# Side-chain substitutions in a minibinder against Csx3

This site on the CRISPR-associated protein Csx3 from Cyanophyceae poses a mixed chemical problem. Its strands and loops present aromatic rings, prolines and exposed backbone alongside charged side chains, so a binder has to cover nonpolar surface while compensating any polar groups it takes out of water. Here, substitutions in a 67-residue minibinder were tried one at a time, each on the best design so far, called the incumbent. All structures and binding effects were computed, and none was measured.

Target sequence: MTTYKIEMVDGVMQIGFGDPAQNNQIVTDASARLEEMSNTGELKGGELLRINGPCSMPVAFVIAHKVSHLFGAVGVFDPKMGKYVIAITHNPNYKLGDCVD

Starting binder: SNYPGKEPLILVDLDSGQIVDVPLAKSKKSLKEMKKMVEDMGYKAIPIKPEDYESVKKYYKELRKKQ

This is the structural model for those sequences.
């Protein structure tokens, strides 16, 4: 049983908590899940990764570390803005703080 | 409901008031633990009736397709 859920749905990385645990276990499980997704081809590189769902800050850093070198840019959904906010970018077409659909 | 003993809830982003997840806890004990955990992390956890789980989960899946 896992403490964190990560899946690709229509090109969006959907994330969320699983079984209750403290962050030290959750980051371990999230890291292992991301590695599994990379090894099976579920997590591929690309121009932009969209991430949506709840997490804690330690989990956010684990995800960011894993995906930052796979994608030209990474956007995280902000429910209040209703947009993905670009938080990581290596592509001049995306600037930090850009809001995309 | 075909989820005997399981306890559904919604997680809400406090700043926006938006639903951000619809988890299914394994037991009433697990529900209490999950509620405490996510509230400590700044979410609101709202238990829902087991018979409402499928419709709320469907609503959430449709919502996230638009996101």
């Amino acid at each position: 049983m896992t403490t964190y859920k990560i899946e690709m749905v229509d090109g969006v990385m959907q994330i969320g908590f699983g079984d209750p645990a403290q962050n030290n276990q959750i980051v371990t499980d999230a890291s292992a899940r991301l590695e599994e997704m990379s090894n099976t081809g579920e997590l591929k590189g690309g121009e932009l990764l969209r991430i949506n769902g709840p997490c804690s800050m330690p989990v956010a850093f684990v995800i960011a570390h894993k995906v930052s070198h796979l994608f030209g840019a990474v956007g995280v959904f902000d429910p209040k803005m209703g947009k993905y906010v670009i938080a990581i970018t290596h592509n001049p077409n995306y600037k930090l703080g850009d809001c995309v659909d | 409901s075909n989820y005997p003993g399981k306890e559904p809830l919604i997680l809400v982003d406090l700043d926006s008031g938006q639903i951000v997840d619809v988890p299914l806890a394994k037991s009433k004990k697990s529900l209490k633990e999950m509620k405490k955990m996510v509230e400590d992390m700044g979410y609101k956890a709202i238990p829902i009736k087991p018979e409402d789980y499928e419709s709320v989960k469907k609503y959430y899946k449709e919502l996230r397709k638009k996101q």

## Trial 1: p.Glu33Gln

The substitution p.Glu33Gln, in the binder's first helix, left predicted binding about the same and was not kept. Both glutamate and glutamine lay against target Pro20. The two are similar in size, which suggests that this contact depended little on charge.

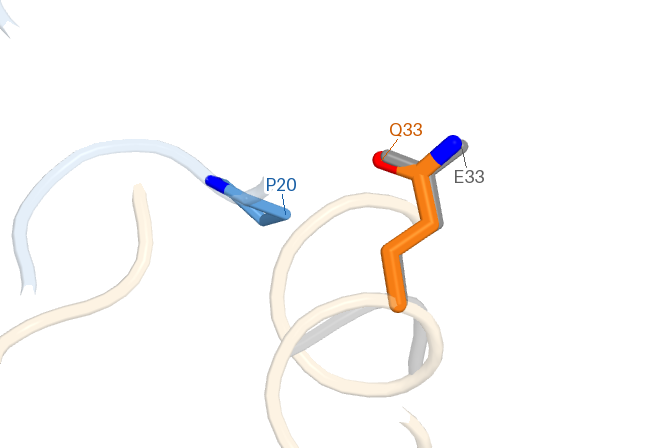
Binder p.Glu33Gln beside target Pro20, with the old side chain in gray, the new one in orange and the target in blue. Each close-up shows one of several predicted models, with close polar atoms joined by dashes; a bond that most other predictions lack is treated as absent in the text.

## Trial 2: p.Val20Thr

In the binder's second strand, p.Val20Thr was predicted to destabilize the complex severely and was discarded. Valine had rested against target Pro54, whereas the variant could not be placed reliably on the target. Threonine has nearly the same shape but swaps a methyl for a hydroxyl, so the likely cost was polarity in a nonpolar contact.

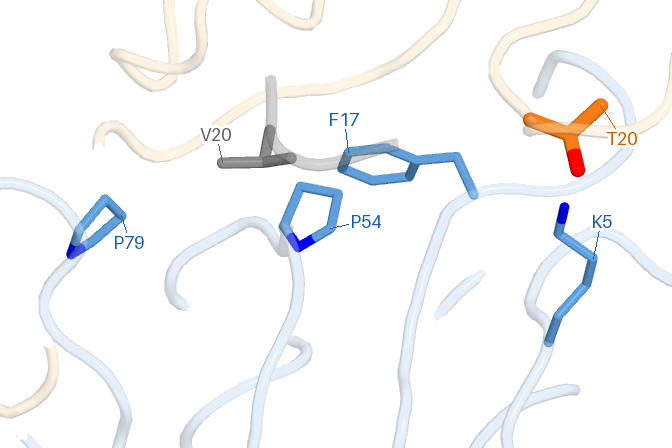
Binder p.Val20Thr overlaid on the incumbent's pose, with target Lys5, Phe17, Pro54 and Pro79.

## Trial 3: p.Asp15Glu

The binder loop substitution p.Asp15Glu came out roughly level in the prediction, so the incumbent stayed. Aspartate had leaned on target Lys80 and formed a salt bridge with it, while the longer glutamate only grazed it. That ion pair apparently contributed little, as is common when water competes for both charges.

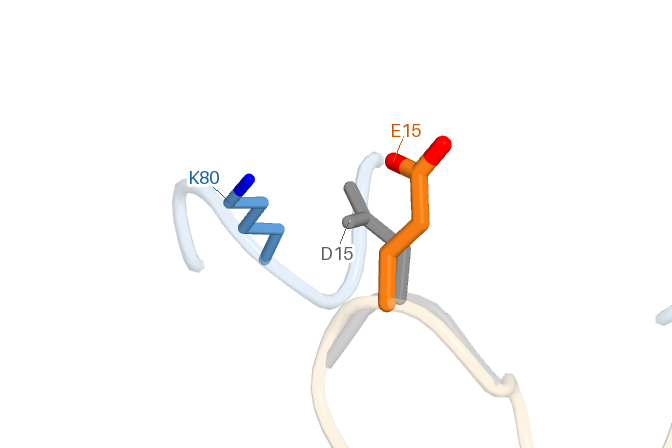
Binder p.Asp15Glu beside target Lys80.

## Trial 4: p.Val20Ile

With p.Val20Ile in its second strand, the binder was predicted to bind far worse, and valine was retained. Valine's contact with target Pro54 gave way to an uncertain binding mode. Isoleucine is nonpolar too, but larger by a methylene group. Together with the threonine result, this suggests a snug space sensitive to both size and polarity.

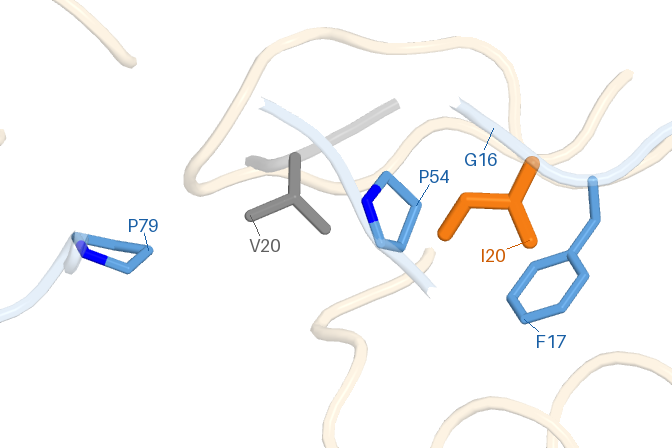
Binder p.Val20Ile overlaid on the incumbent's pose, with target Gly16, Phe17, Pro54 and Pro79.

## Trial 5: p.Met37Gln

In the binder's first helix, p.Met37Gln was predicted to impair binding greatly and was dropped. Methionine had covered target Phe17, Pro20 and Ala21. Glutamine instead made a hydrogen bond to the backbone of that alanine, which probably could not repay the lost packing and the cost of taking an amide out of water.

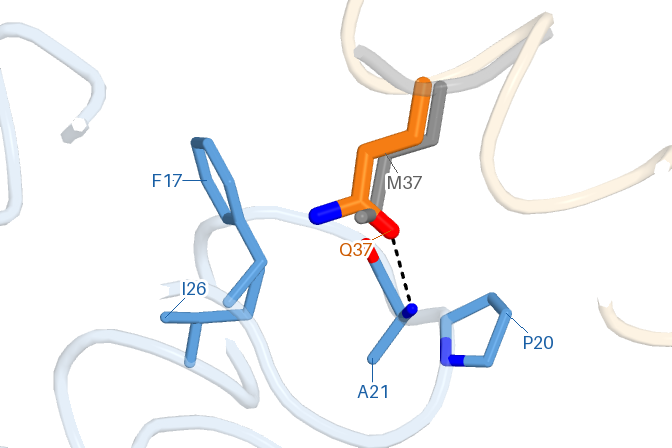
Binder p.Met37Gln with target Phe17, Pro20, Ala21 and Ile26.

## Trial 6: p.Met37Val

At the same helix position, p.Met37Val came out behind the incumbent in the prediction and was not kept. Where methionine had fitted against target Phe17, Pro20 and Ala21, valine merely brushed Pro20, Ala21 and Gln22. Binder Asp13 also lost contact with target Pro79, and binder Met34 with target Pro20. The penalty was smaller than for glutamine, suggesting that nonpolar character helped but reach was needed too.

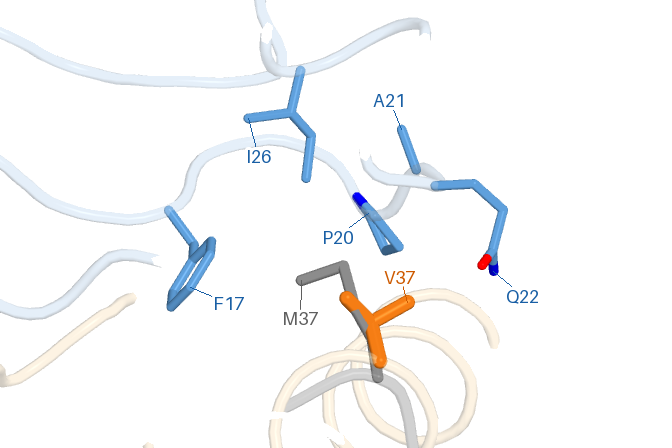
Binder p.Met37Val with target Phe17, Pro20, Ala21, Gln22 and Ile26.

## Trial 7: p.Ser16Gln

The binder loop substitution p.Ser16Gln was predicted to destabilize the complex strongly, so serine stayed. It had nestled against target Pro79 and Lys80, and no dependable arrangement emerged for the variant. The longer glutamine may have been hard to accommodate where the two chains' loops met.

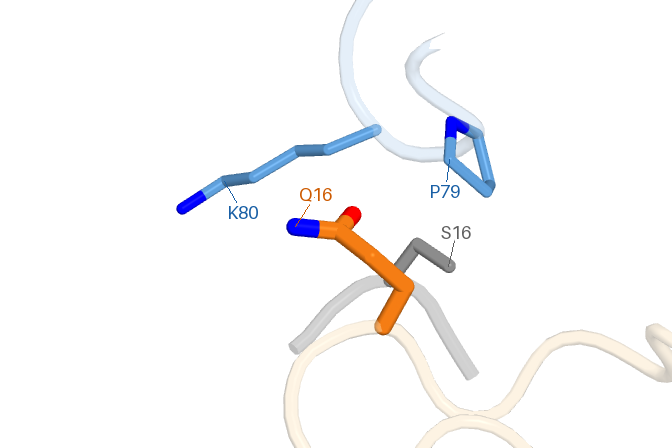
Binder p.Ser16Gln overlaid on the incumbent's pose, with target Pro79 and Lys80.

## Trial 8: p.Lys58Glu

In the binder's second helix, p.Lys58Glu came out far behind in the prediction and was discarded. The lysine had no persistent contact with the target, yet the variant's placement became uncertain. The contacts do not explain this, although reversing a charge could have affected the binder's fold or its longer-range electrostatics.

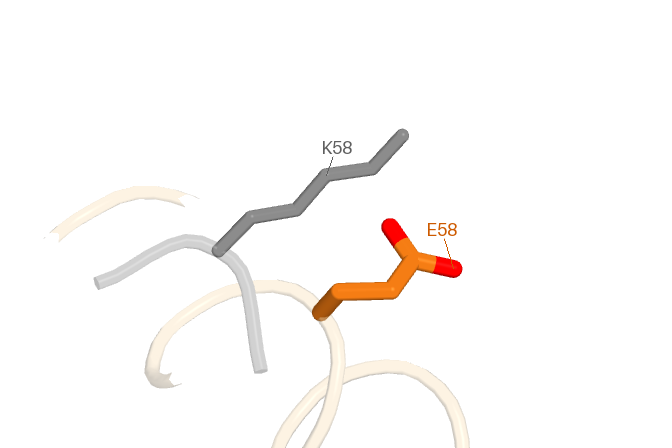
Binder p.Lys58Glu overlaid on the incumbent's pose, with no target residue near enough to draw.

## Trial 9: p.Leu14Ile

The binder loop substitution p.Leu14Ile was predicted to improve binding, and the variant became the incumbent. Neither side chain consistently touched the target, but contacts shifted elsewhere. Binder Ser30 met target Pro20, and binder Met34 reached target Phe17. Meanwhile, binder Asp15 lost its salt bridge to target Lys80, and binder Met37 and Tyr43 drew away from target Ala21 and Phe17, respectively. Branching closer to the backbone may have adjusted the loop and how the binder sat, an indirect effect that the contacts cannot establish.

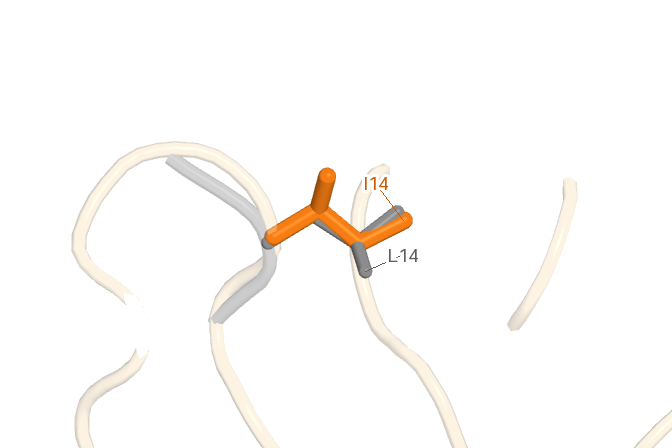
Binder p.Leu14Ile, with no target residue near enough to draw.

## Trial 10: p.Gln67Tyr

With p.Gln67Tyr at its C terminus, the binder was predicted to bind much worse, and the incumbent stood. Glutamine had hydrogen-bonded to target Asn52 and lain against target Phe77, while its backbone hydrogen-bonded to target Tyr84. The variant had no trustworthy docked position. A bulky, rigid ring may have been unable to follow the path of the flexible side chain.

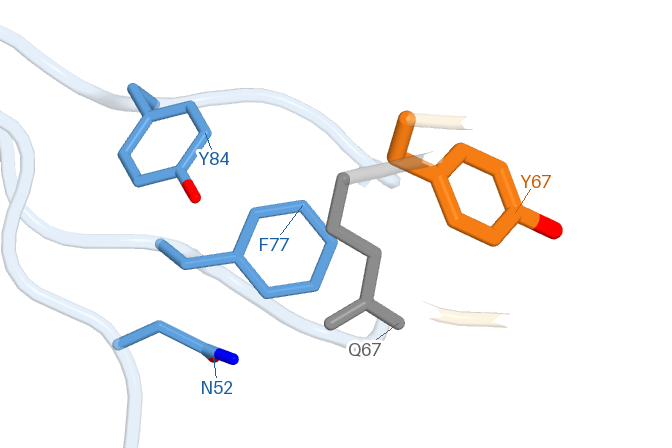
Binder p.Gln67Tyr overlaid on the incumbent's pose, with target Asn52, Phe77 and Tyr84.

## Trial 11: p.Tyr43Ile

In the binder's third strand, p.Tyr43Ile was predicted to impair binding severely and was dropped. Tyrosine had pressed against target Pro54 and hydrogen-bonded to the backbone of target Cys55. With isoleucine, the geometry of the complex was unresolved. Losing the ring, the hydroxyl or both could account for this, since the substitution removed them together.

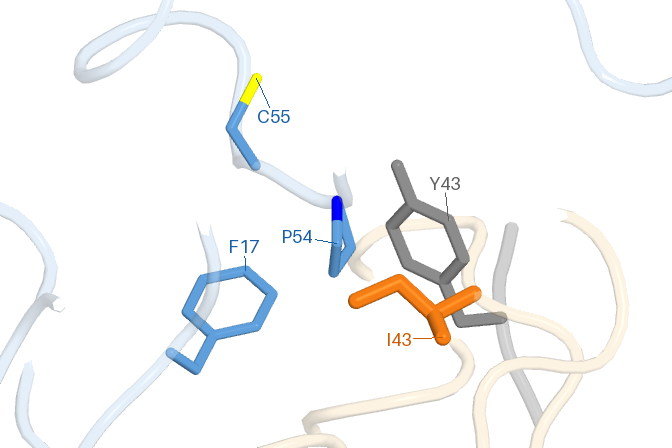
Binder p.Tyr43Ile overlaid on the incumbent's pose, with target Phe17, Pro54 and Cys55.

## Trial 12: p.Lys26Ile

The binder loop substitution p.Lys26Ile came out far behind in the prediction, so lysine was retained. It had lain alongside target Asp19 and formed a salt bridge with it, whereas isoleucine made only glancing contact. A short hydrocarbon offers a carboxylate no partner, and this ion pair appeared to matter more than the one with target Lys80.

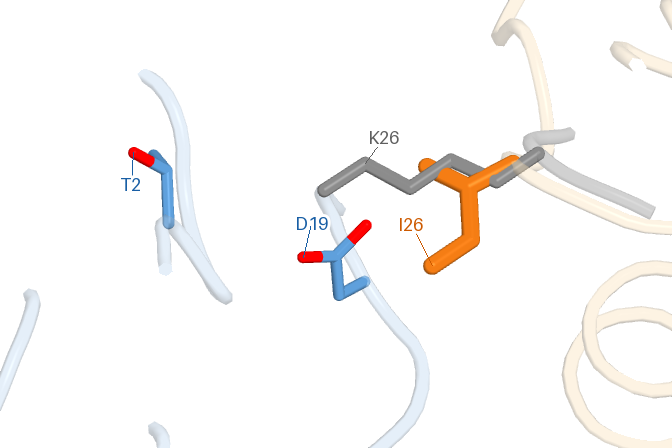
Binder p.Lys26Ile with target Thr2 and Asp19.

## Trial 13: p.Met34Ser

In the binder's first helix, p.Met34Ser was predicted to destabilize the complex greatly and was not kept. Methionine had spanned target Phe17 and Pro20, and the variant could not be positioned with confidence. Serine was probably too short and polar to cover those rings, and it also favors helices less.

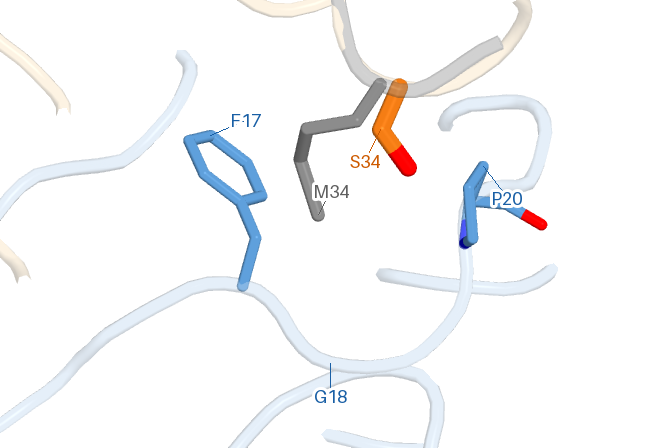
Binder p.Met34Ser overlaid on the incumbent's pose, with target Phe17, Gly18 and Pro20.

## Trial 14: p.Pro23Asn

With p.Pro23Asn in its second strand, the binder was predicted to bind better, and the substitution was carried forward with p.Leu14Ile. Proline had made no lasting target contact, but asparagine hydrogen-bonded to the backbone of target Phe17. Binder Asp21 also gained a salt bridge to target Lys5, although binder Met34 slipped off target Phe17. Unlike proline, asparagine can donate hydrogen bonds and leaves the backbone freer, which plausibly helped this strand engage the target's polar groups.

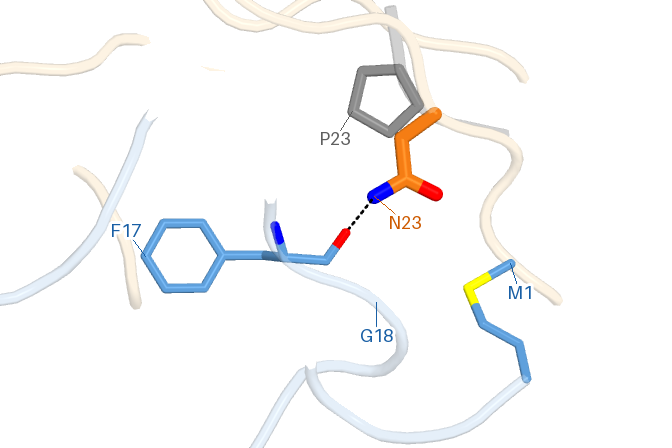
Binder p.Pro23Asn with target Met1, Phe17 and Gly18.

## Trial 15: p.Gln67Arg

At the binder's C terminus, p.Gln67Arg came out ahead in the prediction and was added to the incumbent. Arginine gave up the hydrogen bond to target Asn52 but preserved the contact with target Phe77 and the backbone hydrogen bond to target Tyr84. Elsewhere, binder Met34 gained packing against target Phe17 and Pro20. Given the tyrosine result, a long, flexible side chain seemed to suit this position, though the benefit may have arisen partly at the distant helix.

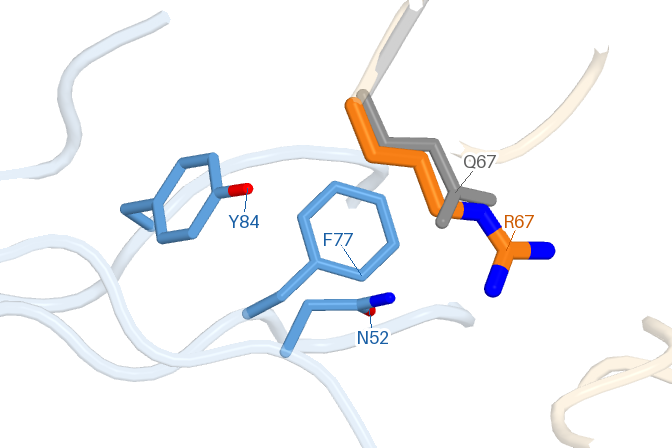
Binder p.Gln67Arg with target Asn52, Phe77 and Tyr84.

## Trial 16: p.Leu11Ile

In the binder's first strand, p.Leu11Ile made no clear difference to predicted binding, and leucine stayed. Isoleucine lost leucine's contact with target Pro54, while binder Tyr43 gained one with target Phe17. These changes may have offset each other, or both may have been minor.

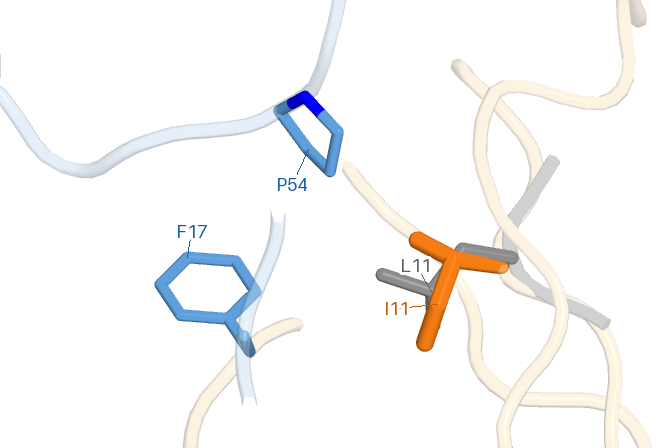
Binder p.Leu11Ile with target Phe17 and Pro54.

## Trial 17: p.Met34Val

The substitution p.Met34Val, in the binder's first helix, was predicted to impair binding severely and was discarded. Methionine had bridged target Phe17 and Pro20, whereas the valine variant yielded no reliable model of the complex. Nonpolar character alone was evidently insufficient. Valine and serine are both shorter than methionine and less suited to a helix, and either trait could explain their outcomes.

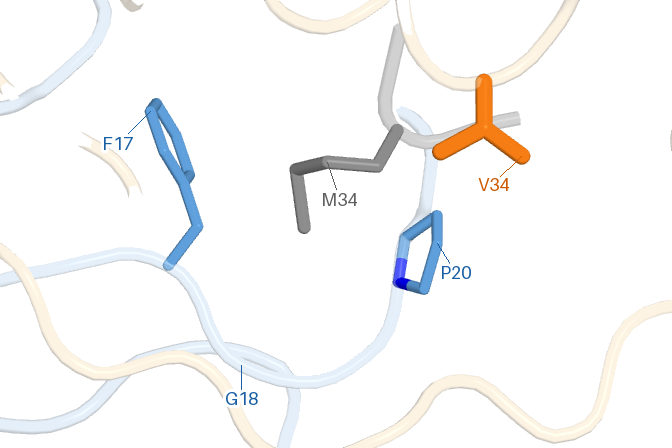
Binder p.Met34Val overlaid on the incumbent's pose, with target Phe17, Gly18 and Pro20.

## The resulting design

The best design carried p.Leu14Ile + p.Pro23Asn + p.Gln67Arg. It was predicted to bind far better than the starting binder, and its interface was modelled with confidence.

Final binder: SNYPGKEPLILVDIDSGQIVDVNLAKSKKSLKEMKKMVEDMGYKAIPIKPEDYESVKKYYKELRKKR

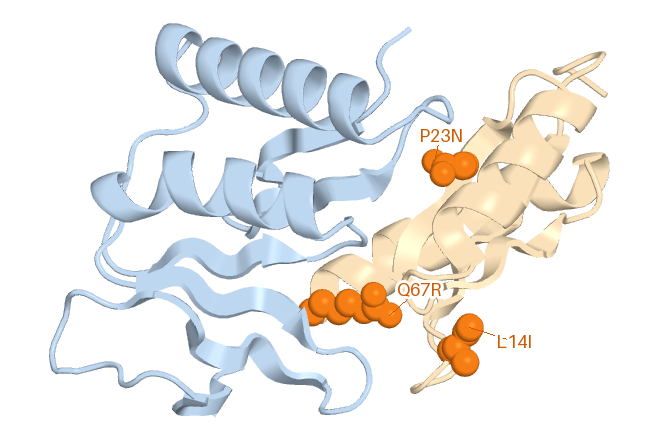
The whole final complex, with the target in pale blue, the binder in pale orange and the side chains of p.Leu14Ile + p.Pro23Asn + p.Gln67Arg as orange spheres.

## What this target wants from a binder

The predictions favor well-fitted nonpolar cover for the target's rings. Over target Phe17 and Pro20, that means long, flexible methionines at binder positions 34 and 37. At target Pro54, it means a compact valine at binder position 20 and a tyrosine at 43 that also hydrogen-bonds to the target backbone. Beside target Pro79 and Lys80, a small serine is favored at binder position 16.

Around this packing, the predictions favor a binder with lysine at 26 to pair with target Asp19, asparagine at 23 to hydrogen-bond with target Lys5 and the Phe17 backbone, and arginine at 67 against target Phe77. Binder Ile14 and Lys58 are preferred despite lacking steady target contacts, while positions 11, 15 and 33 tolerated conservative substitutions.

The predictions argue against shortening either methionine or making it polar, adding bulk or polarity at binder position 20, enlarging 16, replacing the tyrosine at 43 with an aliphatic residue, putting an aromatic ring at 67, or giving up the positive charge at 26 or 58.